The surface at issue is one long face of the target, a urea amidolyase-related protein from Pseudomonadota. A leucine-rich helix runs through its middle, with acidic residues near both ends and loops alongside, one of which exposes a tryptophan. The binder is a minibinder of 84 residues that lays helices across this face. Every structure and every binding outcome below is computed, and none has been measured at the bench.

Target sequence: MIEVISATALATIQDLGRHGSLGYGVGTSGAMDTLSLQLGNLLLGNDEDAAGIEIPLFPFEVRFVEDCTFAITGAACSARLDGERLPGKWVAQARKNQVLKLSYPTTGSRAYLCLAGGVDVPQVLGSRSTQLRGAFGGWQGRALQQGGVITPVSQLLGS

Starting binder sequence: DRAREKMRELIRAFMKIARKAKEEKARNKGRLSEEEKERYRRLFRRAVKEFVKVFRKYGGEEYGFNVEEMVELLEDQFEEILNQ

On the target, the helix offers Leu35, Leu39, Leu42 and Leu43, with polar Gln38 and Asn41 among them. Asp33 and Glu48 supply negative charge, and Trp90 and Val91 form a second greasy patch. In the starting binder, helix 1 sets Arg4 against Asp33, Arg12 against Glu48, and Met7, Ile11, Phe14 and Met15 along the leucines. Helix 2 adds Phe51 on Leu39. Phe65, in a loop, covers Trp90, and helix 3 brings Leu73 to Val91 and Leu74 to Leu42. This design is the first current lead.

Trial 1: K22E and L74F

K22E reverses a charge on helix 1 at a residue with no steady target contact. L74F enlarges a helix 3 side chain that rests on target Leu42.

K22E with L74F, compared with the current lead, is predicted to reduce affinity for the target. The model does not place the variant confidently, so its contacts cannot be read and the loss cannot be assigned to either substitution. The lead is unchanged.

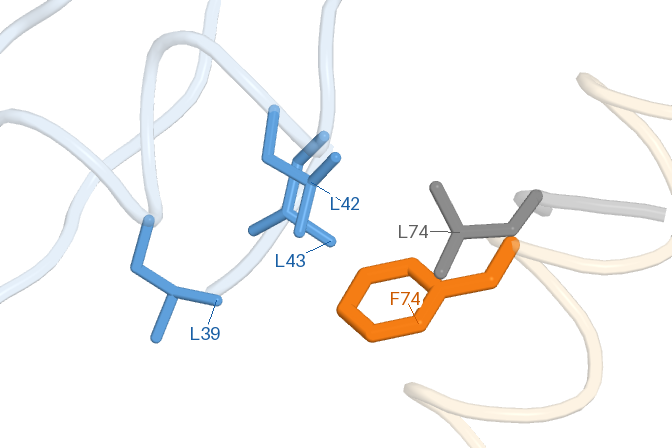
Close-up of L74F, with the old side chain gray, the new one orange, and target residues Leu39, Leu42 and Leu43 blue. In every panel, a dashed line is a polar contact in that particular model; a bond that most other predictions lack is treated as absent in the text.

Trial 2: M15F and E69I

Met15, on helix 1, lies against target Asn41, Leu42 and Glu48. Glu69, on helix 3, only grazes target Lys89. M15F brings in an aromatic ring, and E69I replaces a charge with a hydrophobic side chain.

Bearing the M15F and E69I substitutions, the binder is predicted to bind the target more strongly. Phe15 keeps all three of Met15's contacts, while Ile69 now covers Trp90. Ile11 also reaches Leu35, Tyr63 meets Thr107, and the backbone of Asn66 hydrogen-bonds to Trp90. Added hydrophobic contact at Trp90 probably helps, though the pair is not separated. Both substitutions enter the new lead.

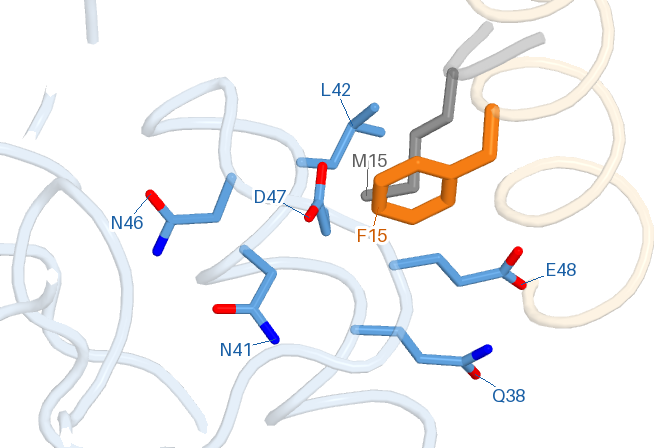
Close-up of M15F beside target residues Gln38, Asn41, Leu42 and Glu48.

Trial 3: R12I and Q77Y

Arg12, on helix 1, now makes only light contact with target Gln38 and Glu48. Gln77, on helix 3, lies against target Leu44. R12I removes a positive charge, and Q77Y adds a bulky ring.

Affinity of the binder for the target following R12I and Q77Y, with the current lead as reference, is predicted to decrease sharply. No reliable placement emerges for either new side chain. Losing a positive charge near Glu48 may contribute, but the tyrosine could equally be at fault. The lead stands.

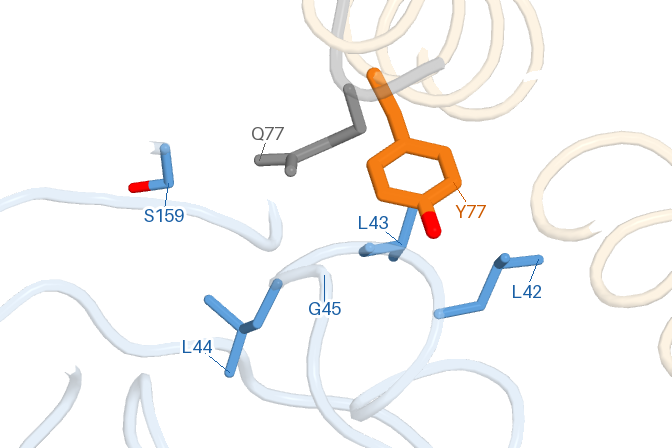
Close-up of Q77Y beside target residues Leu42, Leu43, Leu44 and Gly45.

Trial 4: L74F

Here L74F is tried alone in the current lead, where Leu74 touches target Leu42 and Leu43.

L74F is predicted to be a loss for binding. Phe74 actually touches more of the helix, adding Leu39, and Leu73 gains Leu43. Elsewhere, the Asn66 backbone hydrogen bond to Trp90 disappears, as does Met70's contact with that tryptophan. The larger ring perhaps fits only at the expense of its neighbors. Leu74 is retained.

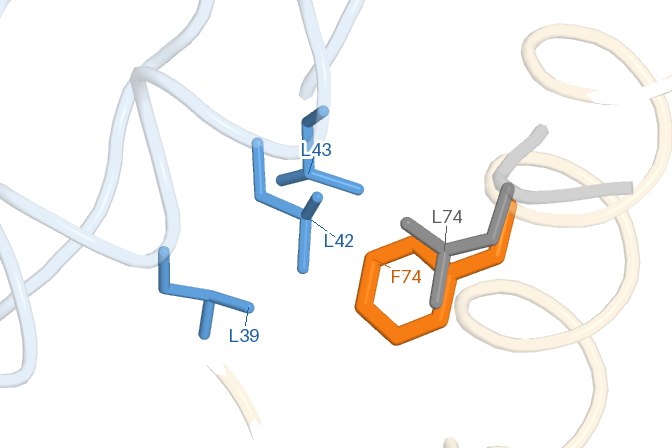
Close-up of L74F in the trial 4 background, beside target residues Leu39, Leu42 and Leu43.

Trial 5: N66T

Asn66 sits in the loop before helix 3, and its backbone hydrogen-bonds to target Trp90. N66T changes the side chain, not the bonding group itself.

N66T, compared with the current lead, is predicted to reduce affinity for the target. Thr66 just brushes Trp90 without the hydrogen bond, and Tyr63 no longer meets Thr107. A side chain can influence the shape of its loop, which may be how the backbone bond is lost. The lead keeps Asn66.

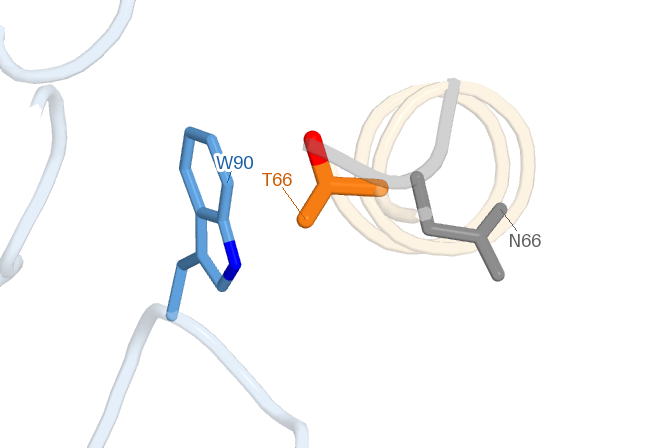
Close-up of N66T beside target residue Trp90, with the old binder laid onto the new pose.

Trial 6: F15N and L73M

Phe15 covers target Asn41, Leu42 and Glu48, and Leu73 lies on target Val91. F15N puts a small polar group on helix 1, while L73M exchanges one hydrophobic side chain for another on helix 3.

Bearing the F15N and L73M substitutions, the binder is predicted to bind the target less strongly. The modelled pose is too uncertain to show new contacts. Asparagine offers much less hydrophobic surface than phenylalanine, a plausible cause, but L73M is not tested apart from it. Neither is adopted.

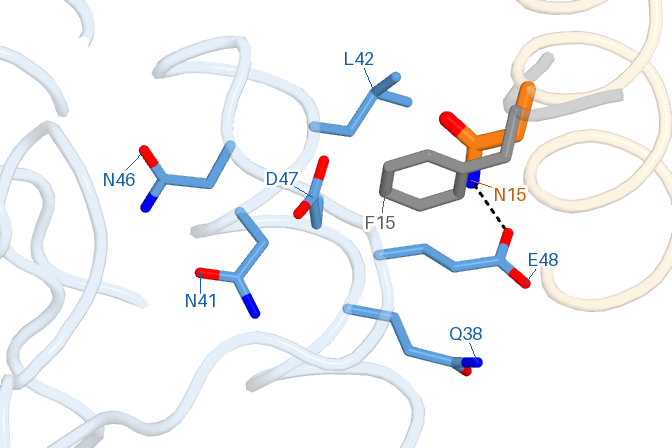
Close-up of F15N beside target residues Gln38, Asn41, Leu42 and Glu48.

Trial 7: R8P and L73G

Arg8, on helix 1, lies over target Leu35, and Leu73 still covers Val91. R8P places a proline within the helix, and L73G removes a side chain from helix 3.

Affinity of the binder for the target following R8P and L73G, with the current lead as reference, is predicted to fall a long way. The complex has no trustworthy placement. Proline disrupts helices and glycine loosens them while contributing no side chain, so either or both may be responsible. The lead is kept.

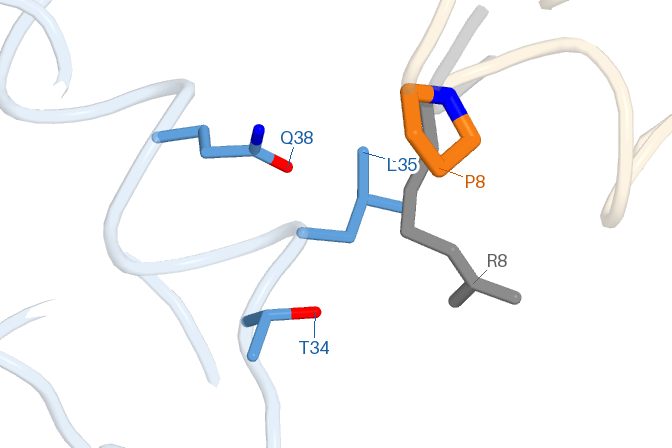
Close-up of R8P beside target residues Thr34, Leu35 and Gln38.

Trial 8: F15V

Phe15 is tested alone, replaced by the smaller hydrophobic valine. The ring's contacts are with target Asn41, Leu42 and Glu48.

F15V is predicted to be a loss for binding. Val15 reaches only Gln38, and the whole binder shifts. Arg8 pairs with Asp33 and Arg19 with Glu48, while Arg12 covers Leu35, but Arg4's salt bridge to Asp33 and the contacts of Met7 with Leu35 and Ile11 with Gln38 are lost. Valine is probably too small to fill the ring's place. Phe15 remains in the lead.

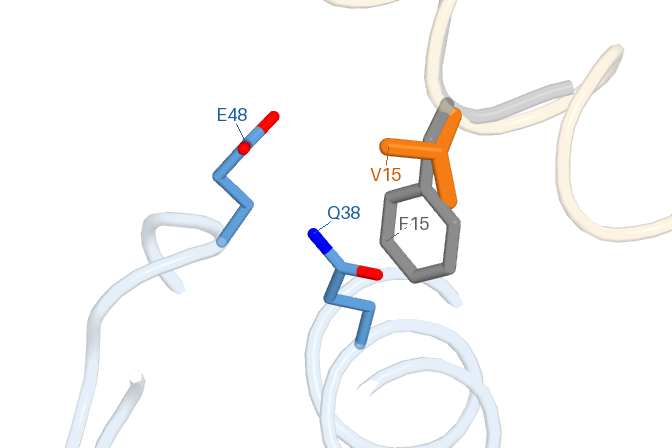
Close-up of F15V beside target residues Gln38 and Glu48, with the old binder laid onto the new pose.

Trial 9: F15K and L74Y

F15K puts a positive charge where the ring meets Asn41, Leu42 and Glu48 of the target. L74Y puts a polar-tipped ring where Leu74 touches Leu42 and Leu43.

F15K with L74Y, compared with the current lead, is predicted to reduce affinity for the target severely. Neither new residue can be located with confidence. Lysine's charge might suit Glu48 but sits poorly against Leu42; how much L74Y adds to the damage is unknown. Both are dropped.

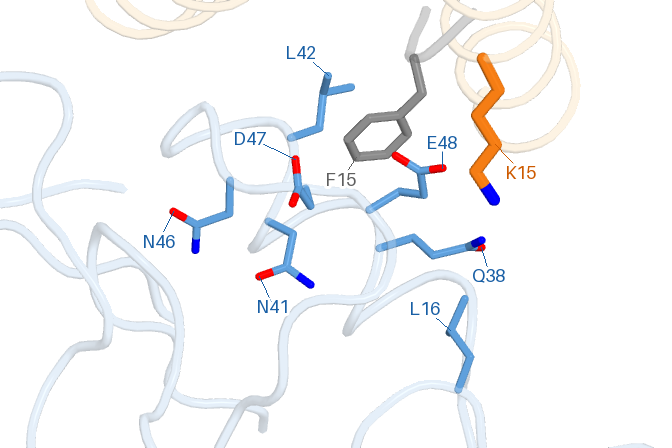
Close-up of F15K beside target residues Gln38, Asn41, Leu42 and Glu48.

Trial 10: G64Q and N66W

Gly64 lightly touches target Gly88, and Asn66 makes its backbone hydrogen bond to Trp90. Both loop residues become larger through G64Q and N66W.

Bearing the G64Q and N66W substitutions, the binder is predicted to bind the target much less strongly. The model settles on no dependable pose. Bulk in a closely approaching loop may be hard to accommodate, though the two changes cannot be told apart. The lead does not move.

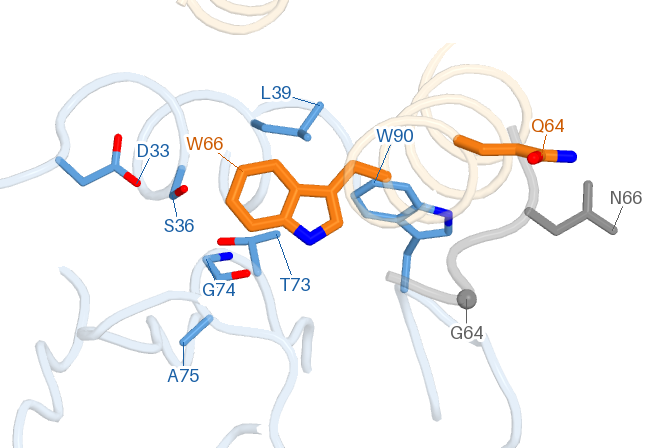
Close-up of G64Q and N66W near target residues Leu39, Gly74 and Trp90, with the variant laid onto the earlier design's pose.

Trial 11: F65G

Phe65, in the same loop, lies against target Trp90. F65G removes its side chain entirely.

Affinity of the binder for the target following F65G, with the current lead as reference, is predicted to increase. Gly65 retains only light contact with Gly88 and Trp90, and Tyr63 loses Thr107, while Leu73 gains Leu43. These contacts do not readily explain the improvement; glycine's flexibility may ease the loop's fit. F65G joins the lead.

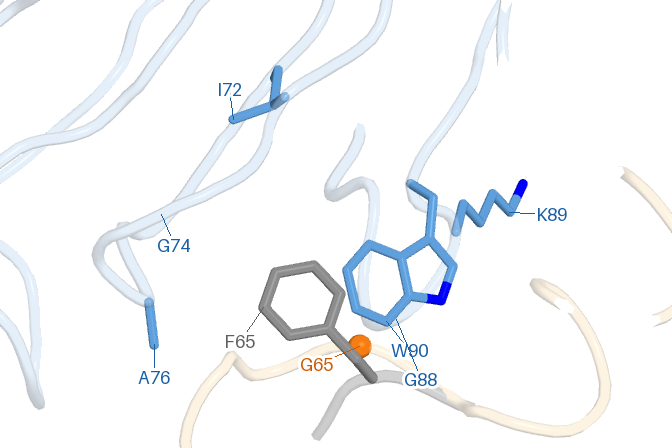
Close-up of F65G beside target residues Gly74, Gly88 and Trp90.

Trial 12: R4Y and F15H

Arg4 forms a salt bridge with target Asp33 and covers Leu35. R4Y exchanges its charge for a ring with a hydroxyl group. F15H replaces the ring over Asn41, Leu42 and Glu48 with a smaller, more polar one.

R4Y with F15H is predicted to be a heavy loss for binding. The uncertain pose reveals no usable contacts. Histidine's polarity may suit Leu42 poorly, but the result alone cannot separate it from R4Y. Arg4 and Phe15 stay.

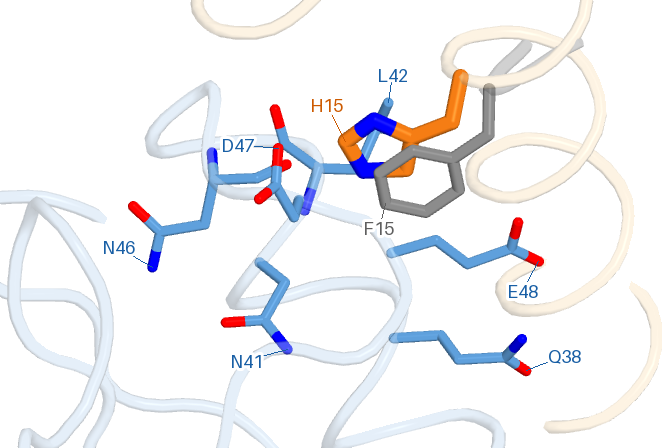
Close-up of F15H beside target residues Gln38, Asn41, Leu42 and Glu48, with the variant laid onto the earlier design's pose.

Trial 13: N66H and E80L

Asn66 now lies against target Gly88, with backbone hydrogen bonds to both Gly88 and Trp90. Glu80, on helix 3, has no steady target contact. The substitutions are N66H and E80L.

N66H with E80L, compared with the current lead, is predicted to reduce affinity for the target. His66 keeps its contact with Gly88 and the bond to Trp90 but loses the backbone bond to Gly88. Gln77 gains Leu44 and Gly45, and Leu80 touches nothing steadily. The lost bond may matter, although E80L is not isolated. The lead is retained.

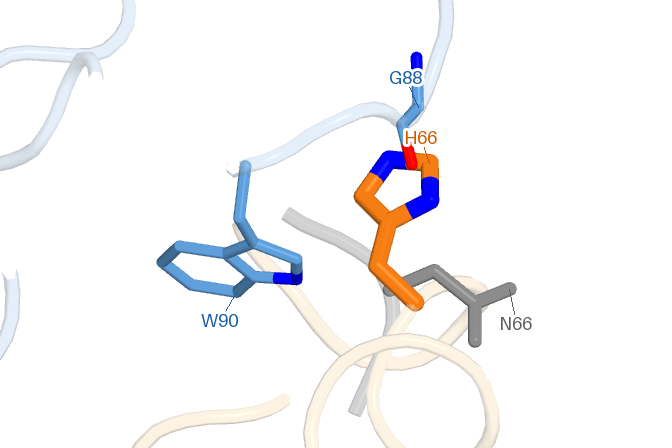
Close-up of N66H beside target residues Gly88 and Trp90.

Trial 14: M70I

Met70, on helix 3, bridges target Leu39, Leu43 and Trp90. M70I keeps the position hydrophobic but makes the side chain shorter and branched.

Bearing the M70I substitution, the binder is predicted to bind the target far less strongly. Ile70 still meets Leu43 and Trp90 but not Leu39. Arg8 loses Leu35, Ile69 loses Trp90, and the Asn66 backbone bond to Trp90 goes too. Methionine's longer reach is a likely part of the difference. Met70 stays.

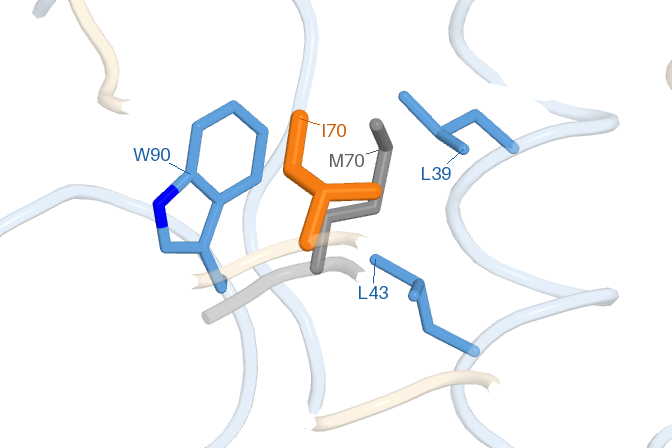
Close-up of M70I beside target residues Leu39, Leu43 and Trp90.

Trial 15: R4Y and I11V

R4Y returns with a different partner. Arg4 pairs with target Asp33 and covers Leu35; Ile11 touches Leu35, Gln38, Leu39 and Leu42. I11V trims that second side chain slightly.

Affinity of the binder for the target following R4Y and I11V, with the current lead as reference, is predicted to increase. Tyr4 hydrogen-bonds to Asp33 and, through its side chain, to the backbone of Thr34 and Leu35, while covering Asp33 and Leu35. Val11 keeps only Gln38 and Leu42. Tyrosine's mix of ring and hydroxyl probably suits this mixed site, though I11V's share is unknown. Both enter the lead.

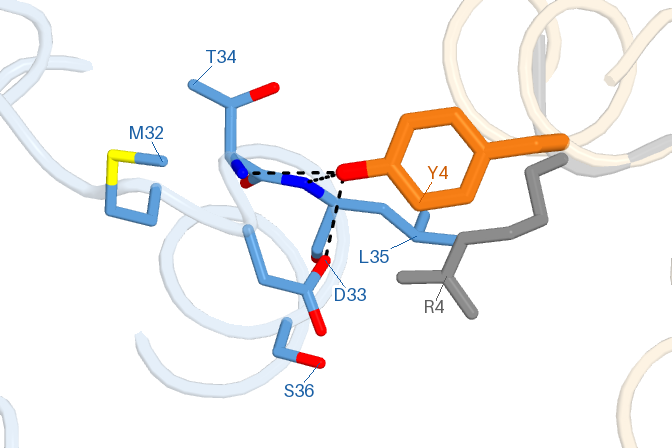
Close-up of R4Y beside target residues Asp33, Thr34 and Leu35.

Trial 16: F14M and Q77V

Phe14, on helix 1, covers target Leu42. The Gln77 side chain hydrogen-bonds to the backbone of Leu42 and Leu43. F14M substitutes a flexible hydrophobic chain, and Q77V gives up polarity.

F14M with Q77V is predicted to be a gain for binding. Met14 keeps Leu42, and Val77 only skims Leu42, Leu43 and Gly45. Phe51 regains Leu39, but Asn66 loses its backbone bond to Gly88 and Met70 loses Leu43. The contacts do not clearly account for the gain, nor does the pair show which change matters. Both are carried forward.

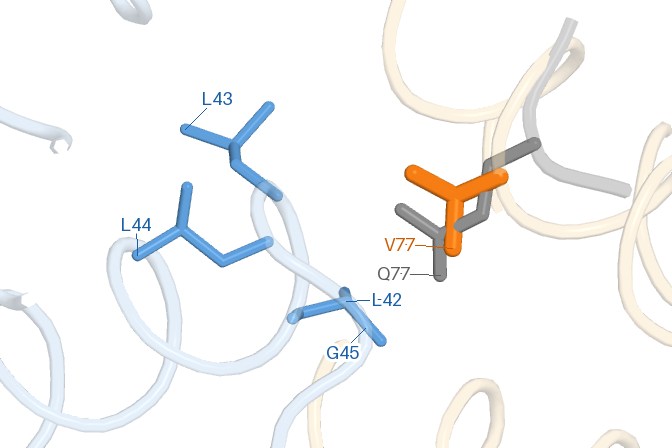
Close-up of Q77V beside target residues Leu42, Leu43, Leu44 and Gly45.

Trial 17: Y58H and Y63F

Tyr58, on helix 2, has no steady target contact, while Tyr63 lies against target Gly74. Y58H makes the first more polar, and Y63F removes a hydroxyl from the second.

Y58H with Y63F, compared with the current lead, is predicted to preserve affinity for the target, more or less. His58 remains without steady contact, Phe63 lightly touches Gly74, Ala75 and Ala76, and Phe51 loses Leu39. Neither tyrosine's hydroxyl appears essential in this pairing. With no clear advantage, the substitutions are not carried forward.

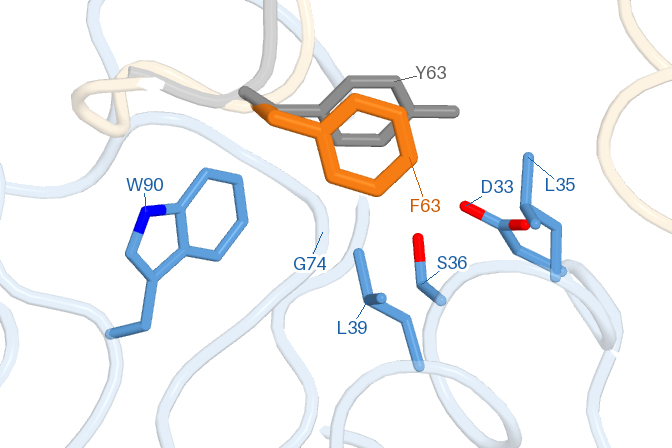
Close-up of Y63F beside target residues Leu39, Gly74 and Trp90.

The best design

The lead from trial 16 is the overall best, with predicted binding far stronger than the start's and a confidently modelled interface. It carries R4Y, I11V, F14M, M15F, F65G, E69I and Q77V.

Final binder sequence: DRAYEKMRELVRAMFKIARKAKEEKARNKGRLSEEEKERYRRLFRRAVKEFVKVFRKYGGEEYGGNVEIMVELLEDVFEEILNQ

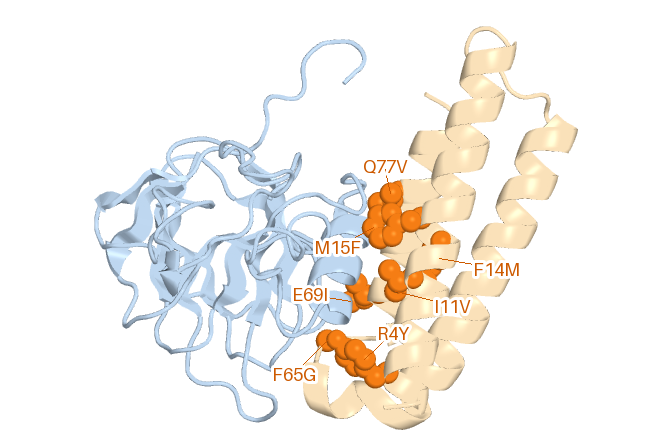
The whole final complex, with the target pale blue, the binder pale orange, and side chains that differ from the start shown as orange spheres.

What this target wants from a binder

The predictions favor a hydrophobic helix 1 with polar ends. Position 15 calls for a large hydrophobic side chain over Asn41, Leu42 and Glu48: phenylalanine serves well, valine alone loses, and asparagine, lysine and histidine all appear in losing pairs. Position 4 can use tyrosine to meet Asp33 and Leu35, since R4Y sits in a winning pair as well as a losing one. Met7, Val11 and Met14 continue the hydrophobic face, and Arg19 forms a salt bridge with Glu48 in the final model.

On helix 3, the predictions favor Met70 over isoleucine and Leu74 over phenylalanine, both tested alone. Ile69 and Leu73 complete the cover over Trp90, Val91 and Leu43; replacements for Leu73 were tried only in losing pairs, so its own importance is less certain.

The loop rewards restraint. Glycine at 65 is favored over phenylalanine, and Asn66 over threonine, with histidine and tryptophan also losing in pairs. Its backbone bond to Trp90 seems worth protecting, while the one to Gly88 is absent from the best design. The safest course is to avoid polar or undersized residues at 15, added bulk at 74, and proline within helix 1, the last a caution from a single paired trial. More contacts do not guarantee a better prediction: Phe74 gains one and loses, while Gly65 gives up a ring and gains.